# Editing a nanobody against an ABC-2 transporter ATP-binding protein

The target, an ABC-2 type transport system ATP-binding protein from Lewinellaceae: MVVRNLTRSFGTMPVLRGVDLDLPAGTVHGIVGHNGAGKTTLFRCLAGLLDCRGDIQPRPAEVRTRIGFLPTDPSFPSYVTGWEYLKLCCAARQLPTEDFADQNLFDLPLDRYAEDYSTGMKKKLALFGLLVQQNDLYLLDEPFNGVDIQSNLLMQALLRRLRERGKTVLLSSHVFAGLRENCDAISVLRDGRIERTVSPDAYDSLEKELRDYVVGARLDRLRID

The starting binder, a 122-residue nanobody: QVQLVETGGGLVQAGGSLRLSCAASGNTDSILTYGWYRQAPGKQRELVAAIDVAAFTFYADSVQGRFTISRDNAKNAVYLQMNSLTPEDTAVYFCNANNGDIFTGAPIPEYWGQGTQVTVSS

Backbone model:
Amino acid sequence: MVVRNLTRSFGTMPVLRGVDLDLPAGTVHGIVGHNGAGKTTLFRCLAGLLDCRGDIQPRPAEVRTRIGFLPTDPSFPSYVTGWEYLKLCCAARQLPTEDFADQNLFDLPLDRYAEDYSTGMKKKLALFGLLVQQNDLYLLDEPFNGVDIQSNLLMQALLRRLRERGKTVLLSSHVFAGLRENCDAISVLRDGRIERTVSPDAYDSLEKELRDYVVGARLDRLRID
Amino acid sequence: QVQLVETGGGLVQAGGSLRLSCAASGNTDSILTYGWYRQAPGKQRELVAAIDVAAFTFYADSVQGRFTISRDNAKNAVYLQMNSLTPEDTAVYFCNANNGDIFTGAPIPEYWGQGTQVTVSS
């Protein structure tokens, strides 16, 4: 996927101010940025869920049935069980559903309504739905946030499996440490732009720079009596 | 800002058929999925069938092969053809519409009709 000069505003509030991003097939790519930097808006544009200006190749409308999007806080139709949700996900791709009953990786209570799940359970069910769809591109917005340690380990193992299967993954975090172990490259999103993209040999230096900026700015404002 | 009105309910003998209709009005261009739900007395509401903008369909196991959902985009209408009815199909049937892509877990504004009674006598 190639993104050039992607912009989006809400009324007079610009959020994406010209995003350029190269996302090679078969890679795991990270987006790091503060909450409010535009990560969710970027992902919604790439998923074809939000209008935007600029160039996205391939166009989201043409490849929508091959893109899986995990929002930060997924929601589900009322009165739909976890099991029925997975069947809906398969139906959207014209895939059989019977084999997925044995693949309940997260031990979710699939006979209960998904709307009654905890926040962490909802995220796990939504991710499961994307996996049963057999997508080519996975857009994962804050996938580790609000999820317990055991489930995060399983999610990291799933990222490795997706890479091994030649799938493409874009994931976001506001925490650099959450990305460095899983990503082939990391892009810094700041003020609606990709500031830079680094490979693993630069992860240590970028992490130190991001940490020193935050700590230094906060300590300079602190008055110590 | 979307209104849904169900018609076609009534009393029918076991083994009979009914066709439910749901007319959508208002800001309907944003609707991606229609569904039929039902609620029997003293029971929880359950999904019966769903159809998306691309005409992909889903059916609950209890109605598979007996019920058919369809949509007419020009009329903003959705239909449920119910065949081989049994007394267990007795319920209030509700039309549902949503703007979300229910297959990706995106935020979903939902709209409900007021329901139509279906009664199947033995």
């Amino acid at each position: 996927m190639v993104v050039r000069n992607l912009t989006r505003s809400f009324g007079t509030m610009p959020v994406l101010r010209g995003v350029d991003l190269d996302l090679p097939a078969g890679t795991v790519h990270g987006i790091v940025g503060h909450n409010g930097a535009g990560k969710t808006t970027l992902f919604r544009c790439l998923a074809g869920l939000l209008d935007c200006r600029g160039d996205i190749q391939p166009r989201p409308a043409e490849v929508r049935t091959r893109i899986g999007f995990l929002p930060t806080d997924p929601s589900f139709p009322s009165y739909v069980t976890g099991w029925e949700y997975l069947k809906l996900c398969c139906a959207a791709r014209q895939l059989p559903t019977e084999d997925f009953a044995d693949q309940n990786l997260f031990d979710l209570p699939l006979d209960r309504y998904a709307e009654d799940y905890s926040t962490g359970m909802k995220k796990k069910l939504a991710l499961f739905g994307l996996l049963v769809q057999q997508n080519d591109l996975y857009l994962l917005d804050e996938p580790f946030n609000g999820v317990d340690i055991q489930s995060n380990l399983l999610m990291q193992a799933l990222l490795r499996r997706l890479r091994e299967r030649g799938k493409t993954v874009l994931l976001s975090s506001h925490v650099f440490a959450g990305l460095r172990e899983n990503c082939d490259a990391i892009s810094v999103l700041r003020d609606g732009r990709i500031e830079r993209t680094v490979s693993p040999d630069a992860y240590d230096s970028l992490e130190k720079e991001l940490r020193d900026y935050v700590v230094g700015a906060r300590l300079d404002r602190l008055r110590i009596d | 800002q979307v209104q849904l009105v169900e018609t076609g309910g009534g009393l029918v003998q076991a083994g009979g058929s009914l066709r439910l209709s749901c007319a959508a009005s208002g800001n309907t261009d944003s609707i991606l999925t229609y569904g039929w739900y039902r609620q029997a007395p003293g029971k929880q509401r359950e999904l019966v069938a769903a159809i998306d903008v691309a005409a992909f369909t889903f059916y609950a196991d209890s109605v598979q092969g007996r019920f058919t959902i369809s949509r007419d985009n020009a009329k903003n209408a959705v239909y449920l053809q119910m065949n081989s009815l049994t007394p267990e199909d007795t319920a209030v049937y509700f039309c549902n519409a949503n703007n979300g892509d229910i297959f990706t877990g995106a935020p979903i504004p939902e709209y409900w009709g007021q329901g139509t009674q279906v009664t199947v006598s033995s």

The site combined a target loop, S75 to Y79, with a helical face bearing E84, Y85, K87, L88 and A92. The binder's CDR3 lay across both, CDR2 met the helix, and the framework reached target Y79 and Y113. Numbering is sequential along each chain, with no antibody scheme applied. All complexes were modelled and all binding outcomes predicted from them, with nothing measured.

1. Once F56->M in CDR2 and F103->G in CDR3 were introduced, the nanobody became a tighter predicted binder. M56 kept the contact with target Q94 but not A92. G103 gave up packing against target L88 and A92 and a backbone hydrogen bond to Q133. Lost contacts do not explain a gain, though glycine may have let the loop settle more comfortably. Both edits entered the working design.

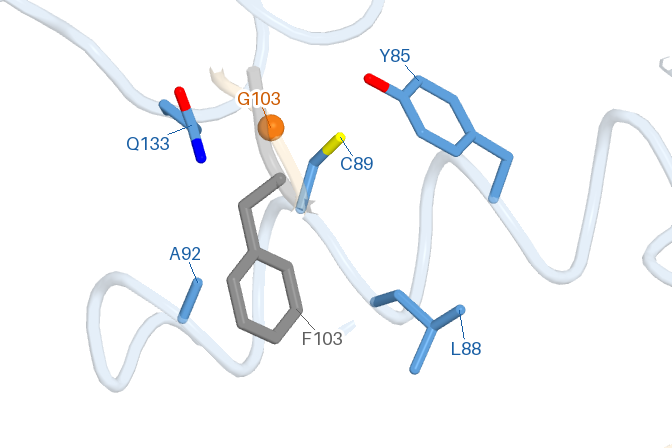
F103->G near target Y85, L88, A92 and Q133, with the old side chain gray, the new residue orange and the target blue. Each close-up shows one of several predicted models, with close polar atoms joined by dashes; only those that persist from model to model count as bonds in the text.

2. The predicted verdict on A50->S in CDR2 with I102->T in CDR3 was destabilizing for binding. Position 50 only grazed target L88 either way, while T102 lost the packing that isoleucine had made there. A smaller, polar side chain was probably a poor partner for that leucine. Neither edit was kept.

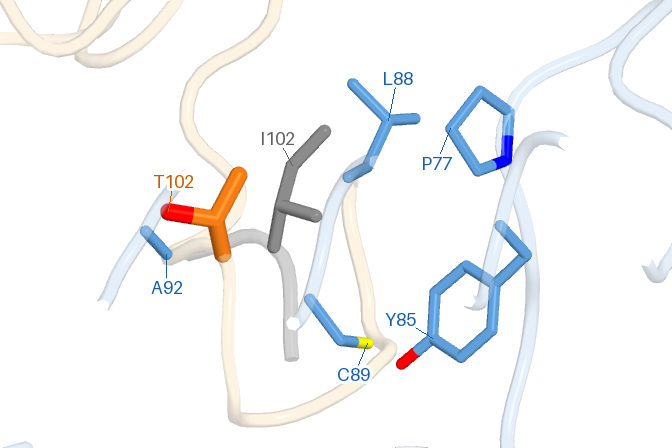
I102->T beside target Y85, L88 and A92.

3. With A50->E and the CDR3 edit I108->L, recognition of the target was predicted to deteriorate sharply. E50 pressed against target L88, plausibly burying a charge beside a hydrophobic group. L108 lost isoleucine's contact with target P77 and merely brushed S75. Either could have done the damage, and both were dropped.

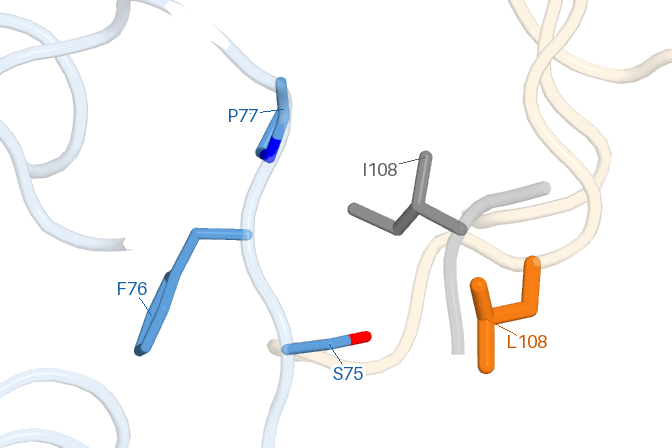
I108->L beside target S75, F76 and P77.

4. G103->T and P107->T, both in CDR3, were evaluated for binding, and the computed call was unfavorable. Where contact had been faint, T103 now rested on target A92 and Q133, and the T107 backbone hydrogen-bonded to target S75. These gains leave the decline unexplained, and the working design stood.

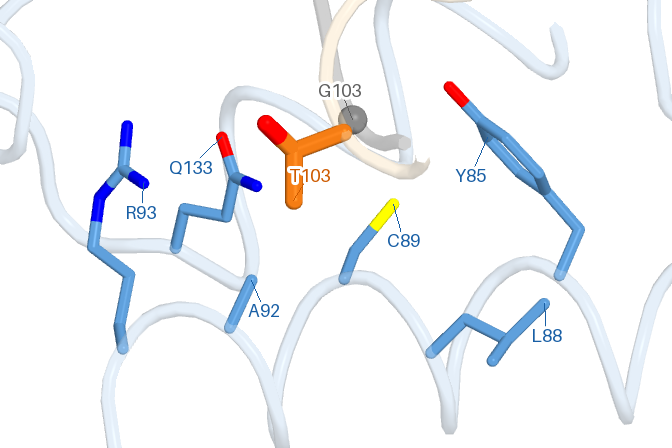
G103->T among target Y85, C89, A92 and Q133.

5. Once G103->M and A106->H were introduced into CDR3, predicted binding weakened. M103 reached target R93, while H106 kept the backbone hydrogen bond to target S75 and added packing against P71. Binder Y37 also met target V80. Extra contact again failed to help, perhaps because the loop needed glycine's flexibility, and the pair was set aside.

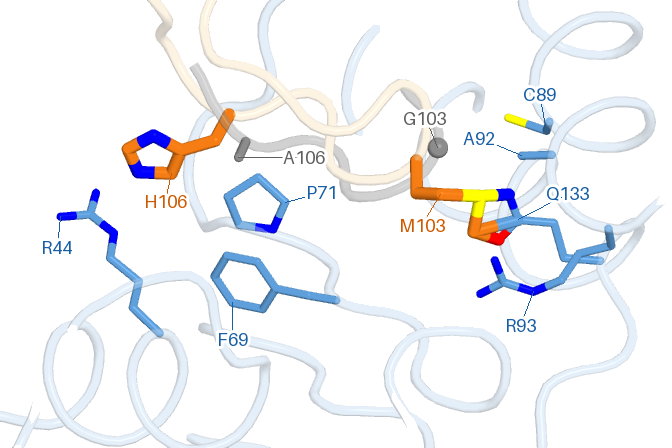
G103->M and A106->H with target F69, P71, A92 and R93.

6. For the CDR3 mutant carrying G103->Y and T104->L, the modelled verdict was destabilizing for binding. Y103 lay against target A92, and L104 traded glancing contacts with target F69, P71 and Y85 for packing on L49. The added bulk may have displaced the loop. Neither edit went forward.

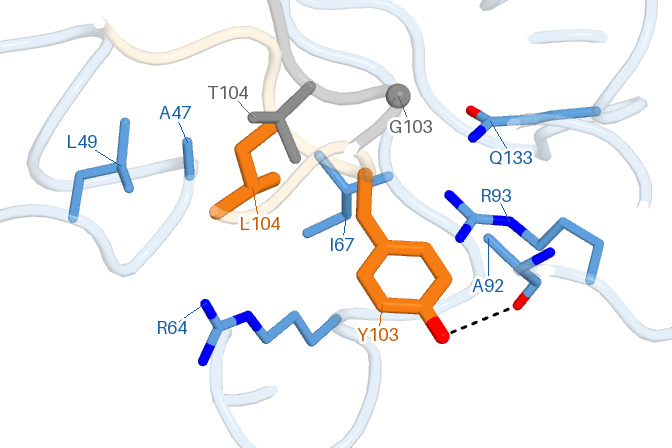
G103->Y and T104->L with target L49, A92, R93 and Q133.

7. With F58->G in CDR2 and P107->Q, recognition was expected to deteriorate greatly. Removing the ring ended its packing against target K87 and L88, while Q107 only skimmed target R44 and S75. New contacts from binder M56 and I102 to target A92 did not compensate. The missing ring seemed the likelier cause, and both edits were discarded.

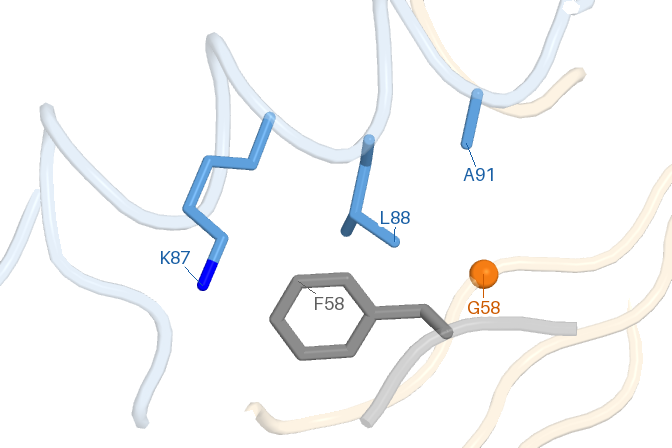
F58->G opposite target K87, L88 and A91.

8. G105->A and P107->L in CDR3 were evaluated together, and the predicted effect on binding was favorable. Both positions had touched the target only lightly. Now A105 packed against target P71 and F76, and its backbone hydrogen-bonded to Y85 and the S75 backbone. L107 covered target P77, and the binder's G103 backbone also bonded to target Y85. Modest hydrophobic additions apparently suited this proline-rich, aromatic surface, and both joined the working design.

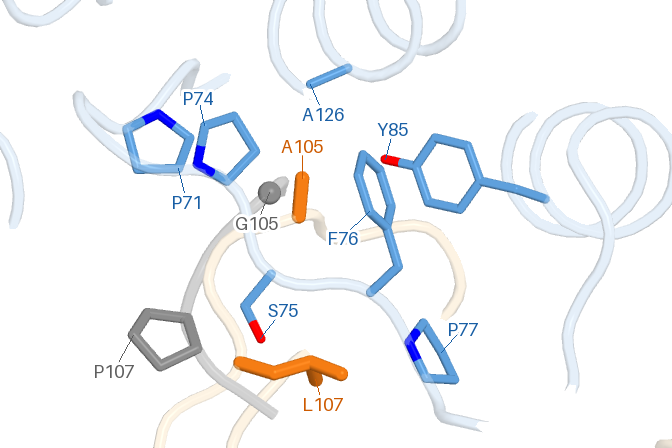
G105->A and P107->L along target P71, S75, F76, P77 and Y85.

9. Once I102->F and A106->I were introduced, the nanobody was predicted to bind more tightly. F102 retained target L88 and A92 and added A91, while I106 retained target F69 and added P71. Larger nonpolar side chains probably covered these patches more fully, although binder L47 lost its packing against target V80 and L88. Both edits were carried forward.

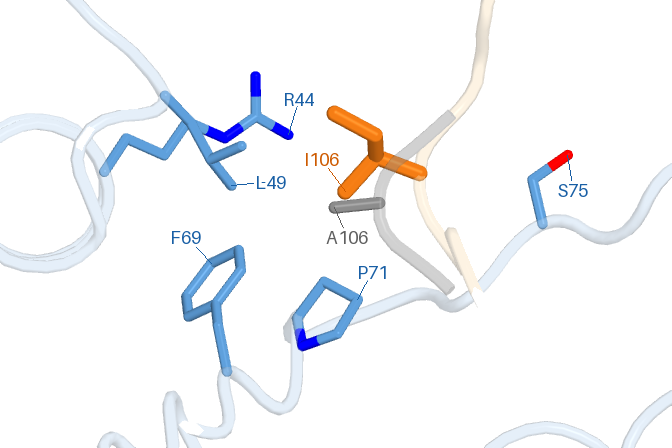
A106->I near target L49, F69, P71 and S75.

10. The computed verdict on G100->F with T104->A, both in CDR3, was destabilizing for binding. G100 had made no lasting contact, whereas F100 spread over target S75, F76, P77 and Y85. A104 gained packing against target F69. However, binder F102 lost target A91 and binder G103 lost its bond to target Y85, suggesting that the loop had been disturbed. The working design stayed.

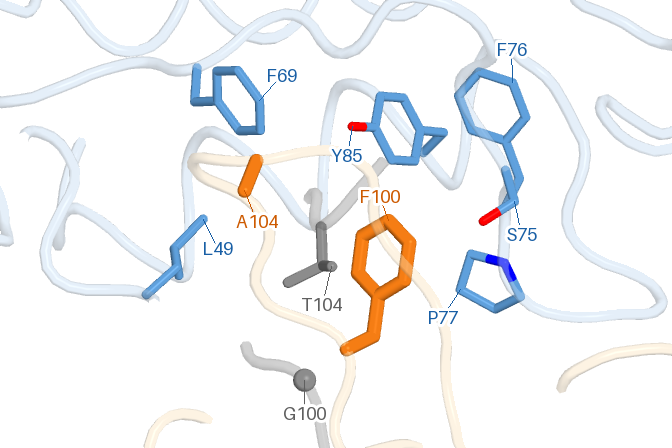
G100->F and T104->A near target F69, F76, P77 and Y85, with the old binder laid onto the new pose.

11. With T57->R and F58->W in CDR2, recognition was predicted to deteriorate. Position 57 still just grazed target A91. W58 kept target K87 and L88 and extended to E84, but binder I106 lost target P71. The larger ring may have shifted the fit, though the mixed contact changes give no clear answer. Neither edit was retained.

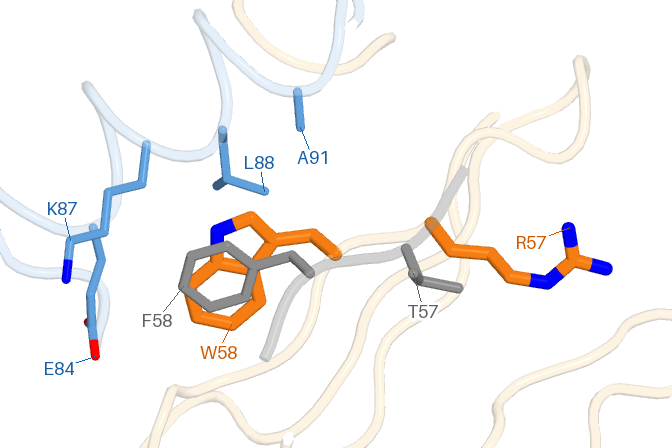
T57->R and F58->W facing target E84, K87, L88 and A91.

12. A54->E in CDR2 was evaluated with G100->F, and the binding prediction was unfavorable. Position 54 made no persistent contact before or after. F100 again engaged target P77 and Y85, and the backbones of binder I106 and L107 bonded to target S75. The contacts do not account for the result, but losing glycine may have strained CDR3. The pair was dropped.

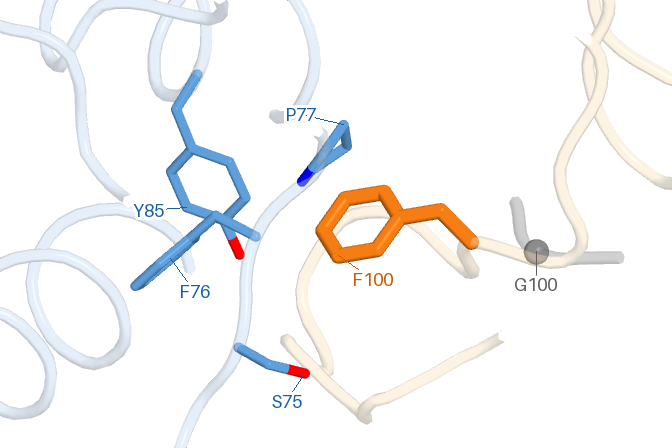
G100->F beside target S75, F76, P77 and Y85.

13. Once D52->T and M56->G were introduced into CDR2, predicted binding was neither appreciably tighter nor weaker. T52 packed against target A92 where aspartate had made no steady contact, while G56 largely let go of target Q94. Binder A54 gained a backbone bond to that glutamine, and binder D61 lost its salt bridge to target K87. Gains and losses may have cancelled, and the working design was unchanged.

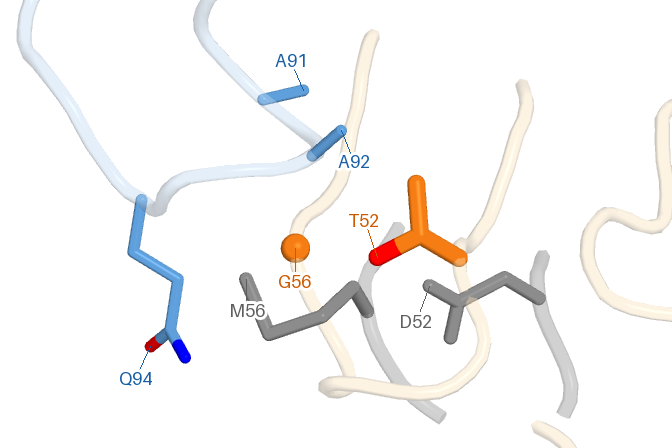
D52->T and M56->G near target A91, A92 and Q94.

14. For the mutant combining M56->G with G100->F, the predicted verdict was destabilizing for binding. G56 lost target Q94, and F100 again settled on target P77 and Y85. As in mutant 10, binder F102 lost target A91 and binder G103 its bond to target Y85. Neither edit was kept. G100->F had now fared worse with each different partner, which implicated it without isolating it.

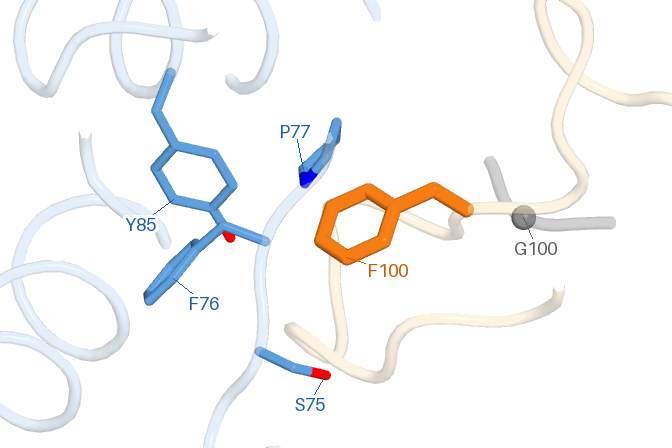
G100->F with target S75, F76, P77 and Y85.

15. With F58->T and G103->S, recognition was expected to deteriorate severely. T58 still contacted target K87 and L88, though presumably with less surface than the ring. The backbone at position 103 switched its hydrogen bond from target Y85 to the F69 backbone, and binder F102 lost target A91, suggesting a rearranged CDR3. Both edits were discarded.

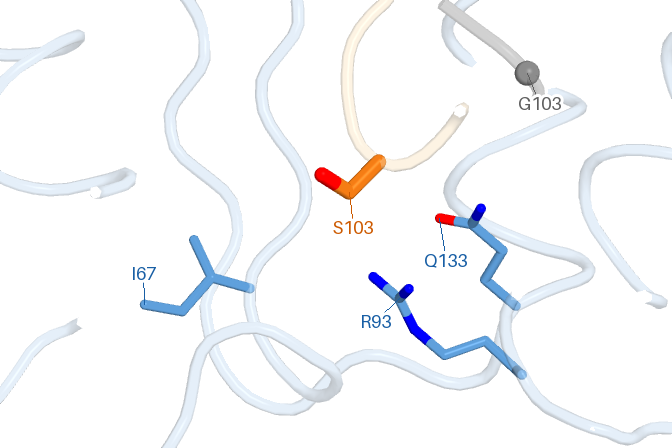
G103->S near target I67, R93 and Q133, with the old binder laid onto the new pose.

The best design was mutant 9, carrying F56->M, I102->F, F103->G, G105->A, A106->I and P107->L. It was predicted to bind far better than the start, with a confidently modelled interface.

Its sequence: QVQLVETGGGLVQAGGSLRLSCAASGNTDSILTYGWYRQAPGKQRELVAAIDVAAMTFYADSVQGRFTISRDNAKNAVYLQMNSLTPEDTAVYFCNANNGDFGTAILIPEYWGQGTQVTVSS

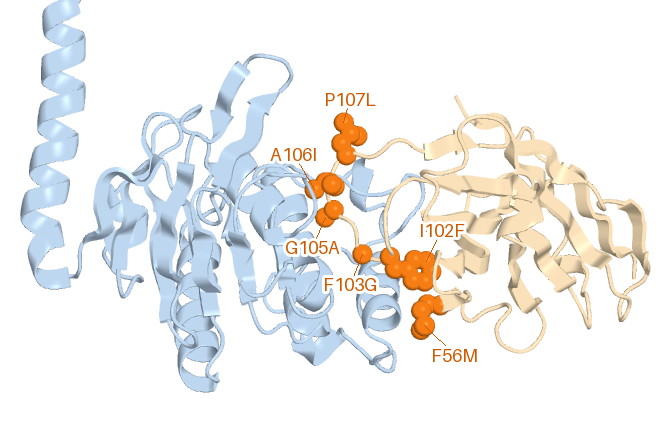
The final complex, with the target pale blue, the binder pale orange and side chains that differ from the start as orange spheres.

The predictions favored hydrophobic coverage of the target's helix, with binder F58 on K87 and L88 and binder F102 on L88, A91 and A92. Along the target stretch from F69 to P77, they favored the binder's nonpolar A105, I106 and L107, supported by backbone hydrogen bonds from A105 to target S75 and from G103 to target Y85. Around this core, binder Y37, R45 and W112 held target Y79, binder Q44 and R45 met target Y113, and binder M56, D61 and E110 paired with target Q94, K87 and S78 respectively. Of these outer positions, only 56 was varied.

The predictions disfavored mutants that replaced the binder's G100 or G103, exchanged F58 for something smaller or larger, or put polar groups at 50 or 102 near target L88. Because edits came in pairs, these preferences remain inferences. More contact alone did not ensure better predicted binding, and nonpolar additions paid off only with those CDR3 glycines in place.